# Side-chain swaps in a minibinder against an Enterococcus aquimarinus acetyltransferase

Target acetyltransferase: MIRQIDLNNIAQAKAVYELQQLAYSVEATYLGTRDIPPLQETFEAFQTCDEVFIGYEKEGVLVGVLGYCIKDEVIDIHRLFVHPAFFGQQIARALLQEVERHVHRKVVVMTGSQNQPAVRFYLKQGFELLKVVETSTNLSLSFFQKKPRD

Starting binder, 92 residues: SILEALYIIATSEDPEARERAIRRLRERYGIPDEYVREFAEYAAQVRAARRSGERLSPAERREMRRRVREAYSIFFKLFGGDGASADEREER

Structure prediction before any mutation:
Amino acid sequence: MIRQIDLNNIAQAKAVYELQQLAYSVEATYLGTRDIPPLQETFEAFQTCDEVFIGYEKEGVLVGVLGYCIKDEVIDIHRLFVHPAFFGQQIARALLQEVERHVHRKVVVMTGSQNQPAVRFYLKQGFELLKVVETSTNLSLSFFQKKPRD
Amino acid sequence: SILEALYIIATSEDPEARERAIRRLRERYGIPDEYVREFAEYAAQVRAARRSGERLSPAERREMRRRVREAYSIFFKLFGGDGASADEREER
């Protein structure tokens, strides 16, 4: 079941934050370091975000989250994470499809160009690569967009 | 935290505190020097415009806060991975 999360409810806000820390702890093992921005975000810093969150629940347990903003009629996806025990179960796809279905706006997202699994995911979801912005090294950001469905 | 380090770089009048925050971003959090330097140069340009000892106006503080959050979002995405990969972790 997918539902909107109320960040003004501290129990719900904590559930989102704790899932973020759990999911990115696994990501940190792939990266070889725990010193990554999602894990270094404090709960207080998280509480200052202006994102709308939706959550995927299984049997009353939050197992996936998507955070986005709406600006100038565009949905900008800021974060997406899934409980590690539920990898490979299309939870990220379900969350993304729910946003697309309800808002009827162009959806954009950026991700690191070297994150091949994320790039594949967005392409599989029908996003088109809009542009790649190189930073001053071999790192770059890929910007994806998907037009609203009719 | 990264957000705290960015705020110190953006707003502190103490050059040593700013330098310590820059080192924290590079050494503890692994942010490449060029990204840290680019943000730090922006913040220094804003401070240079206020060299008469003036504090940032409320509007300037709001803009600086916005810039800090933008830098944080970029660092979040560029260096933190993307959980969308969860559906793709088993494809190699």
């Amino acid at each position: 079941m997918i539902r909107q999360i109320d960040l003004n409810n501290i129990a719900q806000a904590k559930a989102v934050y704790e899932l973020q820390q759990l999911a990115y702890s696994v990501e940190a093992t792939y990266l070889g370091t725990r010193d990554i921005p999602p894990l270094q975000e404090t709960f207080e810093a998280f509480q200052t975000c202006d994102e709308v969150f939706i959550g995927y629940e299984k049997e009353g347990v939050l197992v996936g989250v998507l955070g986005y903003c709406i600006k100038d009629e565009v949905i900008d996806i800021h974060r997406l994470f899934v409980h590690p025990a539920f990898f490979g179960q299309q939870i990220a796809r379900a969350l993304l499809q729910e946003v697309e279905r309800h808002v009827h706006r162009k959806v954009v997202v950026m991700t690191g160009s070297q994150n091949q699994p994320a790039v594949r995911f967005y392409l599989k979801q029908g996003f088109e690569l809009l542009k790649v912005v190189e930073t001053s090294t071999n790192l770059s950001l890929s910007f994806f967009q998907k037009k609203p469905r009719d | 935290s990264i957000l705290e380090a960015l705020y110190i770089i953006a707003t502190s009048e103490d050059p040593e505190a700013r330098e310590r925050a820059i080192r924290r971003l590079r050494e503890r959090y692994g942010i490449p020097d060029e990204y840290v330097r680019e943000f730090a140069e922006y913040a220094a340009q804003v401070r240079a415009a206020r060299r008469s000892g003036e504090r940032l106006s409320p509007a300037e503080r709001r803009e600086m806060r916005r810039r800090v959050r933008e830098a944080y979002s970029i660092f979040f995405k560029l260096f933190g991975g993307d959980g969308a990969s969860a559906d793709e972790r088993e494809e190699r």

The site combined nonpolar target side chains, including Pro37, Met110, Phe121 and Leu141, with charged ones such as Glu27, Arg120 and Lys124. The binder met it mainly through its fourth and fifth helices. Every structure and binding effect described here was predicted, and none was measured. Each mutant was compared with the baseline, the best design up to that point.

## Ile2 to Met

Binder Ile2, in the first helix, rested against target Pro37. The Met mutant underperformed in silico and was set aside. It had no reliable pose, so it could only be surmised that flexible methionine fitted less well than branched isoleucine.

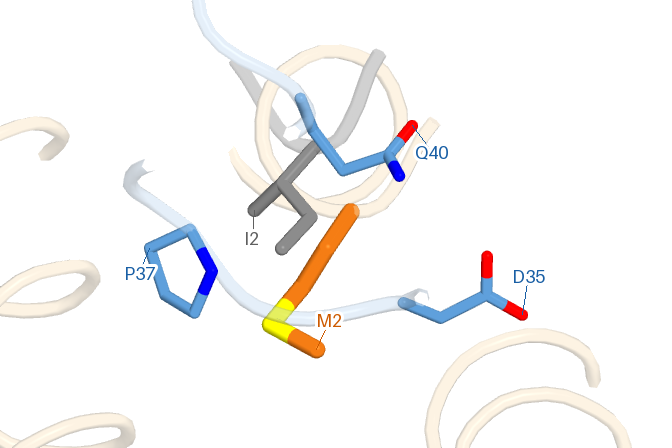
Ile2 to Met near target Asp35, Pro37 and Gln40, with the old side chain gray, the new one orange and target residues blue. The close-ups each come from a single predicted structure, whose polar contacts are dashed; the text goes by what most predictions agree on, which may be fewer bonds.

## Glu88 to Lys

Binder Glu88, in the fifth helix, formed salt bridges with target Arg120 and Lys124 and lay against Pro117 and Phe121. The swap to Lys was expected to hurt binding and was dropped. The mutant could not be placed with confidence, plausibly because charge reversal turned two attractions into repulsions.

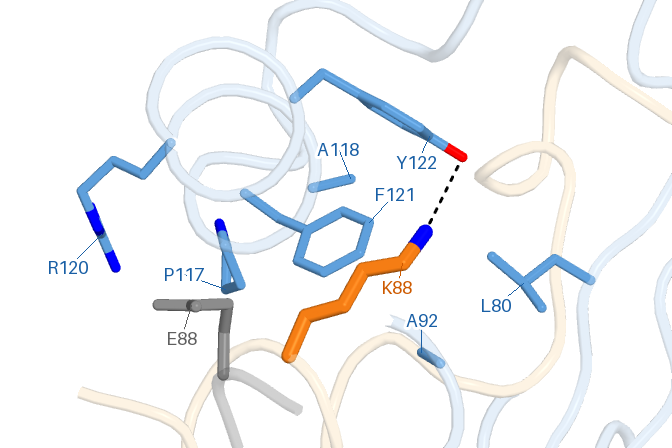
Glu88 to Lys, with target Pro117, Arg120 and Phe121.

## Glu34 to Leu

Binder Glu34, in the third helix, only grazed target Ser136. The Leu mutant came out about level in the prediction, and the baseline stood. Leucine found no lasting partner, although binder Arg89 gained contact with target Pro117. Position 34 seemed too peripheral to matter much.

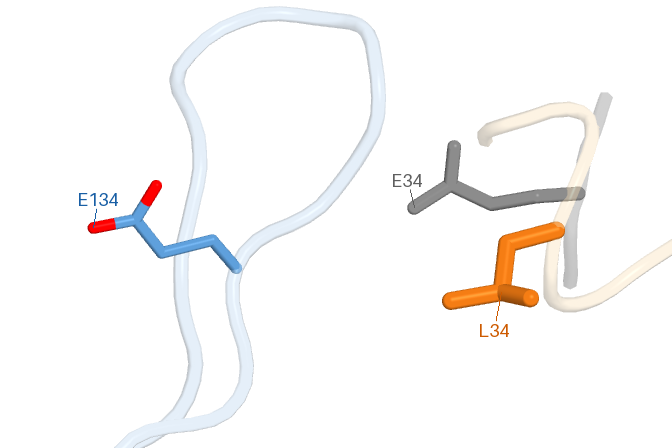
Glu34 to Leu near target Glu134, with the old binder laid onto the new pose.

## Asp82 to Trp

From the loop before the fifth helix, binder Asp82 hydrogen-bonded to target Thr111 and Tyr122 and touched Ala118. The Trp mutant came out behind in the prediction and was discarded. Its pose was uncertain, but a bulky indole probably could not replace a small carboxylate between two hydroxyl-bearing residues.

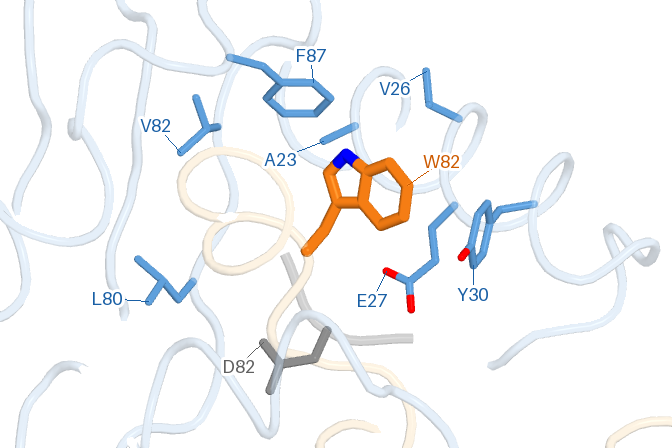
Asp82 to Trp, with target Glu27, Tyr30, Leu80 and Phe87.

## Phe79 to Gln

Binder Phe79, in the fourth helix, packed against target Pro37 and Leu139. The Gln mutant outperformed in silico and became the baseline.

Glutamine only brushed target Leu31, Thr33 and Asp35 through Pro37, and the binder shifted. Binder Tyr72 and Phe75 now met target Pro37, and binder Pro32 reached target Val133, while binder Ile2, Tyr29 and Tyr35 lost contacts. A slimmer polar side chain may have let the helix settle more favorably beside this partly polar stretch.

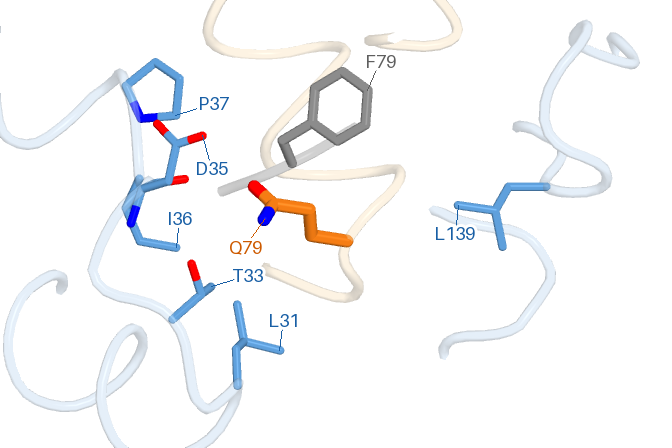
Phe79 to Gln, with target Leu31, Asp35, Pro37 and Leu139.

## Ala86 to Val and Arg89 to Tyr

Binder Ala86, in the fifth helix, touched target Phe87. Just beyond it, binder Arg89 formed a salt bridge with target Glu27 and lay against Tyr30 and Pro117. The double mutant fell far behind in the prediction and was not kept.

The pose moved, leaving both new residues with only target Pro117, and binder Asp82 lost its bond to target Thr111. Either the missing positive charge or crowding by valine could have been responsible.

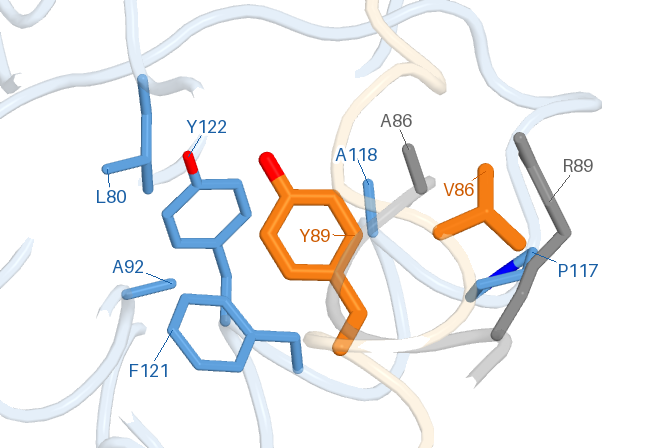
Ala86 to Val and Arg89 to Tyr near target Pro117 and Phe121, with the old binder laid onto the new pose.

## Lys77 to Gln

Binder Lys77, in the fourth helix, hydrogen-bonded to the backbone of target Met110 and touched Thr111. The swap to Gln was expected to hurt binding greatly, so lysine stayed. No dependable pose emerged. Shorter, neutral glutamine perhaps lacked the reach or charge to engage that strand.

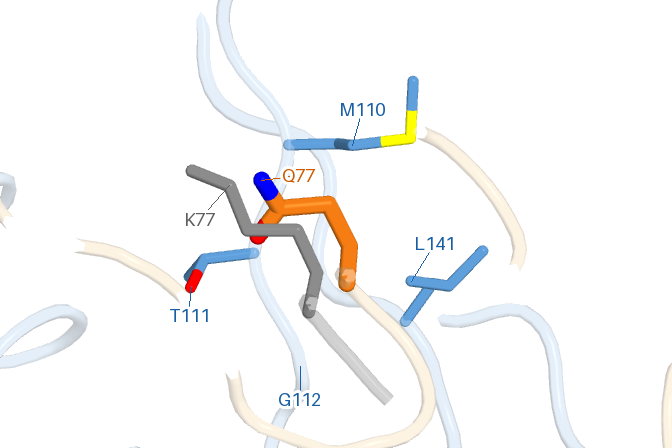
Lys77 to Gln, with target Met110, Thr111, Gly112 and Leu141.

## Leu3 to Tyr

Binder Leu3, in the first helix, had no persistent target contact in the baseline. The Tyr mutant came out ahead in the prediction and was carried forward. Tyrosine found no steady partner either, although binder Arg69 gained a hydrogen bond to target Thr48. Contacts at position 3 did not explain the result.

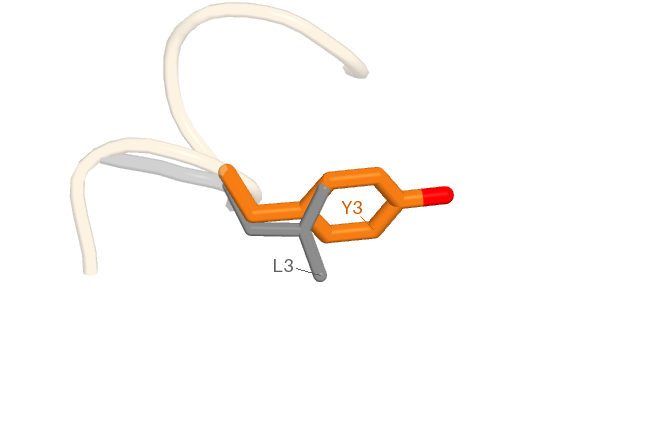
Leu3 to Tyr, with no target residue close enough to draw.

## Gly30 to Ser and Tyr72 to Met

Binder Gly30, in a loop, skimmed target Thr135 and Thr137, while binder Tyr72, in the fourth helix, lay on target Pro37. Together the swaps were expected to help binding, and both entered the baseline.

Serine packed against target Thr135 and hydrogen-bonded to Thr137, and binder Pro32 also reached Thr135. Methionine kept the proline contact. A small hydroxyl seemed well suited to the threonine-rich target loop, though neither swap was tested alone.

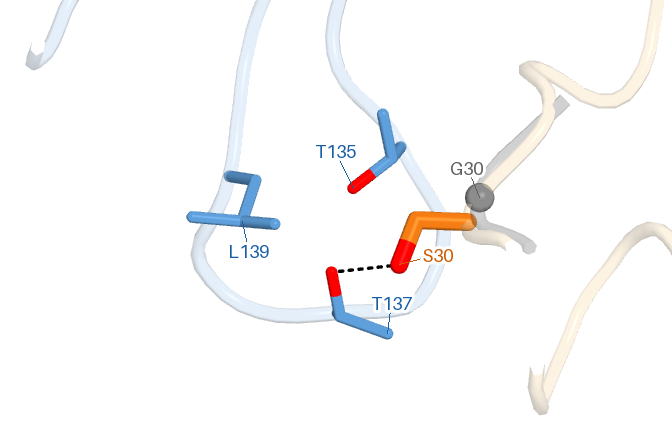
Gly30 to Ser, with target Thr135, Thr137 and Leu139.

## Glu70 to Phe and Ser73 to Arg

In the fourth helix, binder Glu70 had no steady partner, and binder Ser73 lightly touched target His78 and Met110. This mutant outperformed in silico and replaced the baseline.

Both new side chains packed against target Met110, and arginine also lay against His78 and hydrogen-bonded to it. Binder Ala84 and Ala86 gained packing while Arg65 and Ser85 lost some, and binder Arg69 no longer sat near the like charge of target Arg79. The larger pair probably covered underused strand surface, but their contributions could not be separated.

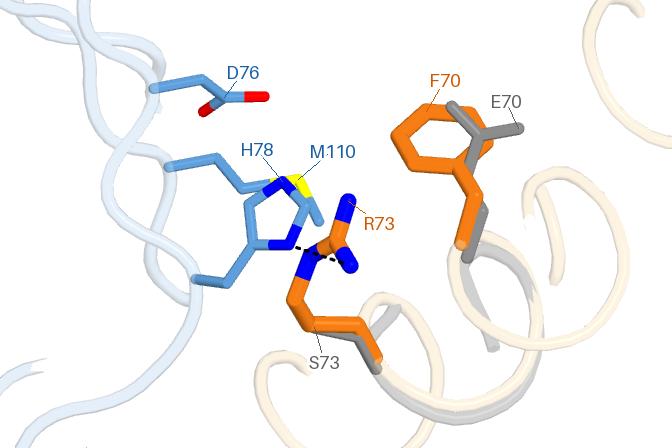
Glu70 to Phe and Ser73 to Arg, with target Asp76, His78 and Met110.

## Ile74 to Asp and Asp82 to His

Binder Ile74, in the fourth helix, sat against target Met110 and Leu141, and binder Asp82 bonded to target Thr111 and Tyr122. The mutant underperformed severely in silico and was abandoned.

The prediction settled on no trustworthy arrangement. Burying a charge against nonpolar residues is costly, and histidine, like tryptophan earlier, removed the carboxylate at position 82. Either might have sufficed.

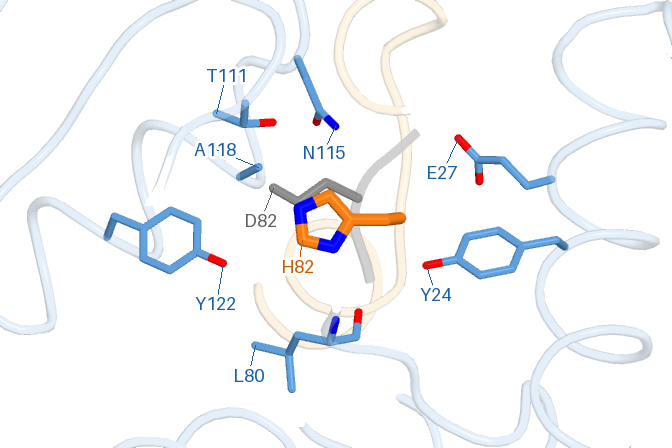
Asp82 to His, with target Thr111, Asn115, Ala118 and Tyr122.

## Tyr35 to Trp and Gln79 to Ala

Binder Tyr35, in the third helix, grazed target Lys131, Val133, Leu141 and Phe143. Binder Gln79 by now hydrogen-bonded to the backbone of target Asp35. The pair came out far behind in the prediction, and neither swap was retained.

Tryptophan packed against target Val133, Leu141 and Phe143, and binder Arg73 gained a salt bridge to target Asp76, but alanine merely brushed target Leu31. The lost hydrogen bond may have outweighed these additions, or the indole may have been awkward to accommodate.

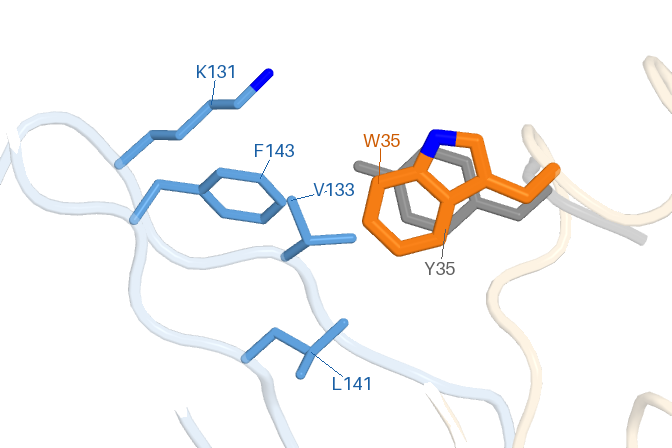
Tyr35 to Trp, with target Lys131, Val133, Leu141 and Phe143.

## Arg73 to Tyr and Ala84 to Ile

Binder Arg73 engaged target His78 and Met110, while binder Ala84, in the fifth helix, nestled against target Ala118, Phe121 and Tyr122. These swaps were expected to hurt binding badly, and the baseline held.

Tyrosine hydrogen-bonded to target Glu51 and Arg79 but left Met110. Isoleucine traded target Ala118 for Leu80, and binder Asp82 lost its bond to target Tyr122. Extra bulk at position 84 may have displaced the neighboring loop, though the tyrosine could also have contributed.

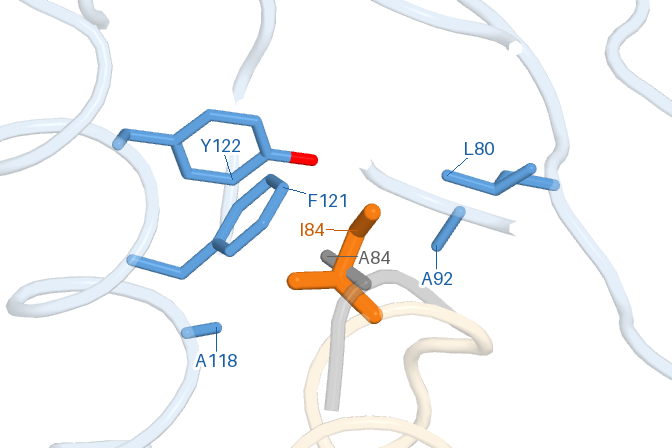
Ala84 to Ile, with target Leu80, Ala118, Phe121 and Tyr122.

## Arg65 to Glu and Leu78 to Ala

In the fourth helix, binder Arg65 just reached target Thr48, whereas binder Leu78 packed against target Thr135, Leu139, Ser140 and Leu141. The mutant underperformed by a wide margin in silico and was dropped.

Glutamate remained marginal, and alanine kept only a faint touch on the two target leucines. The binder shifted, and its Arg26, Pro32 and Arg69 lost contacts. Lost hydrophobic packing seemed the likelier cause, although the charge reversal was not tested separately.

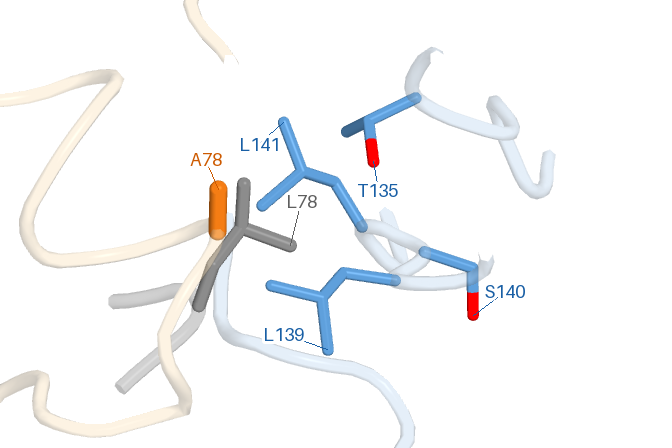
Leu78 to Ala, with target Thr135, Leu139, Ser140 and Leu141.

## Arg69 to Tyr and Gly80 to Trp

Binder Arg69, in the fourth helix, hydrogen-bonded to target Thr48 and the Ala45 backbone and touched Cys49. Binder Gly80, in the following loop, made a backbone hydrogen bond to target Asn115. The mutant finished far behind in the prediction and was discarded.

In a shifted pose, tyrosine met target Glu51 and His78, and tryptophan lay against target Glu27. Binder Phe70 left target Met110, and binder Gln79 lost its hydrogen bond. Losing either arginine's donor groups or glycine's backbone freedom could have unseated the helix.

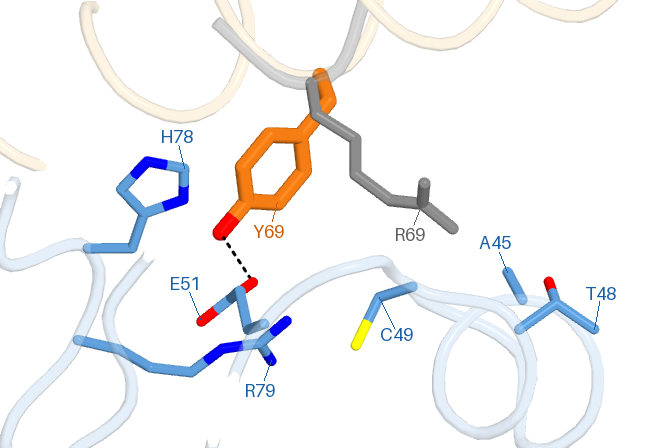
Arg69 to Tyr, with target Ala45, Thr48, Glu51 and His78.

## The final design

The best design overall carried six swaps: Leu3 to Tyr, Gly30 to Ser, Glu70 to Phe, Tyr72 to Met, Ser73 to Arg and Phe79 to Gln. It came out far ahead of the starting binder in the prediction, with a confidently modelled interface.

Final binder: SIYEALYIIATSEDPEARERAIRRLRERYSIPDEYVREFAEYAAQVRAARRSGERLSPAERREMRRRVRFAMRIFFKLQGGDGASADEREER

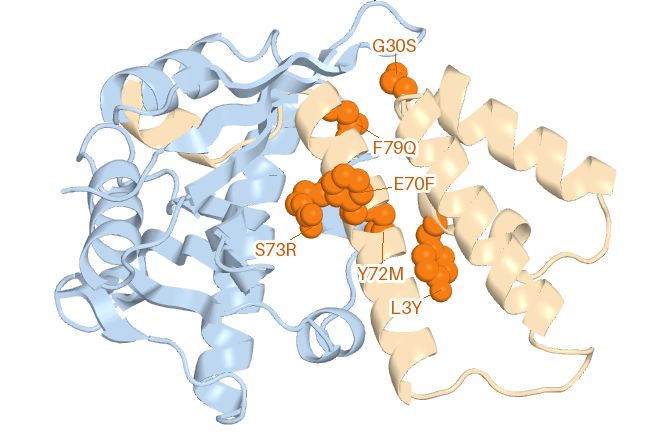
The final complex, with the target pale blue, the binder pale orange and the changed side chains as orange spheres.

## What the target wanted from a binder

The predictions favored a fourth helix with nonpolar side chains at binder positions 70, 74 and 78 covering target Met110, Leu139 and Leu141, and at 72, 75 and 76 around target Pro37. Long polar side chains at binder positions 69, 73, 77 and 79 supplied further contacts and hydrogen bonds. Single swaps supported lysine at 77 and glutamine at 79, while the evidence for most other positions, including serine at 30, came from pairs or contacts alone.

Farther along, the predictions favored binder Asp82 beside target Thr111 and Tyr122, Glu88 facing target Arg120 and Lys124, and Arg89 facing target Glu27. Binder Asp87, never varied, bonded to the backbone of target Ile91 through Arg93. Designs fared worse with a ring at binder position 82 or a positive charge at 88 and, in paired swaps, with bulk at 80, 84 or 86, a charge at 74 or a shortened side chain at 78 or 79.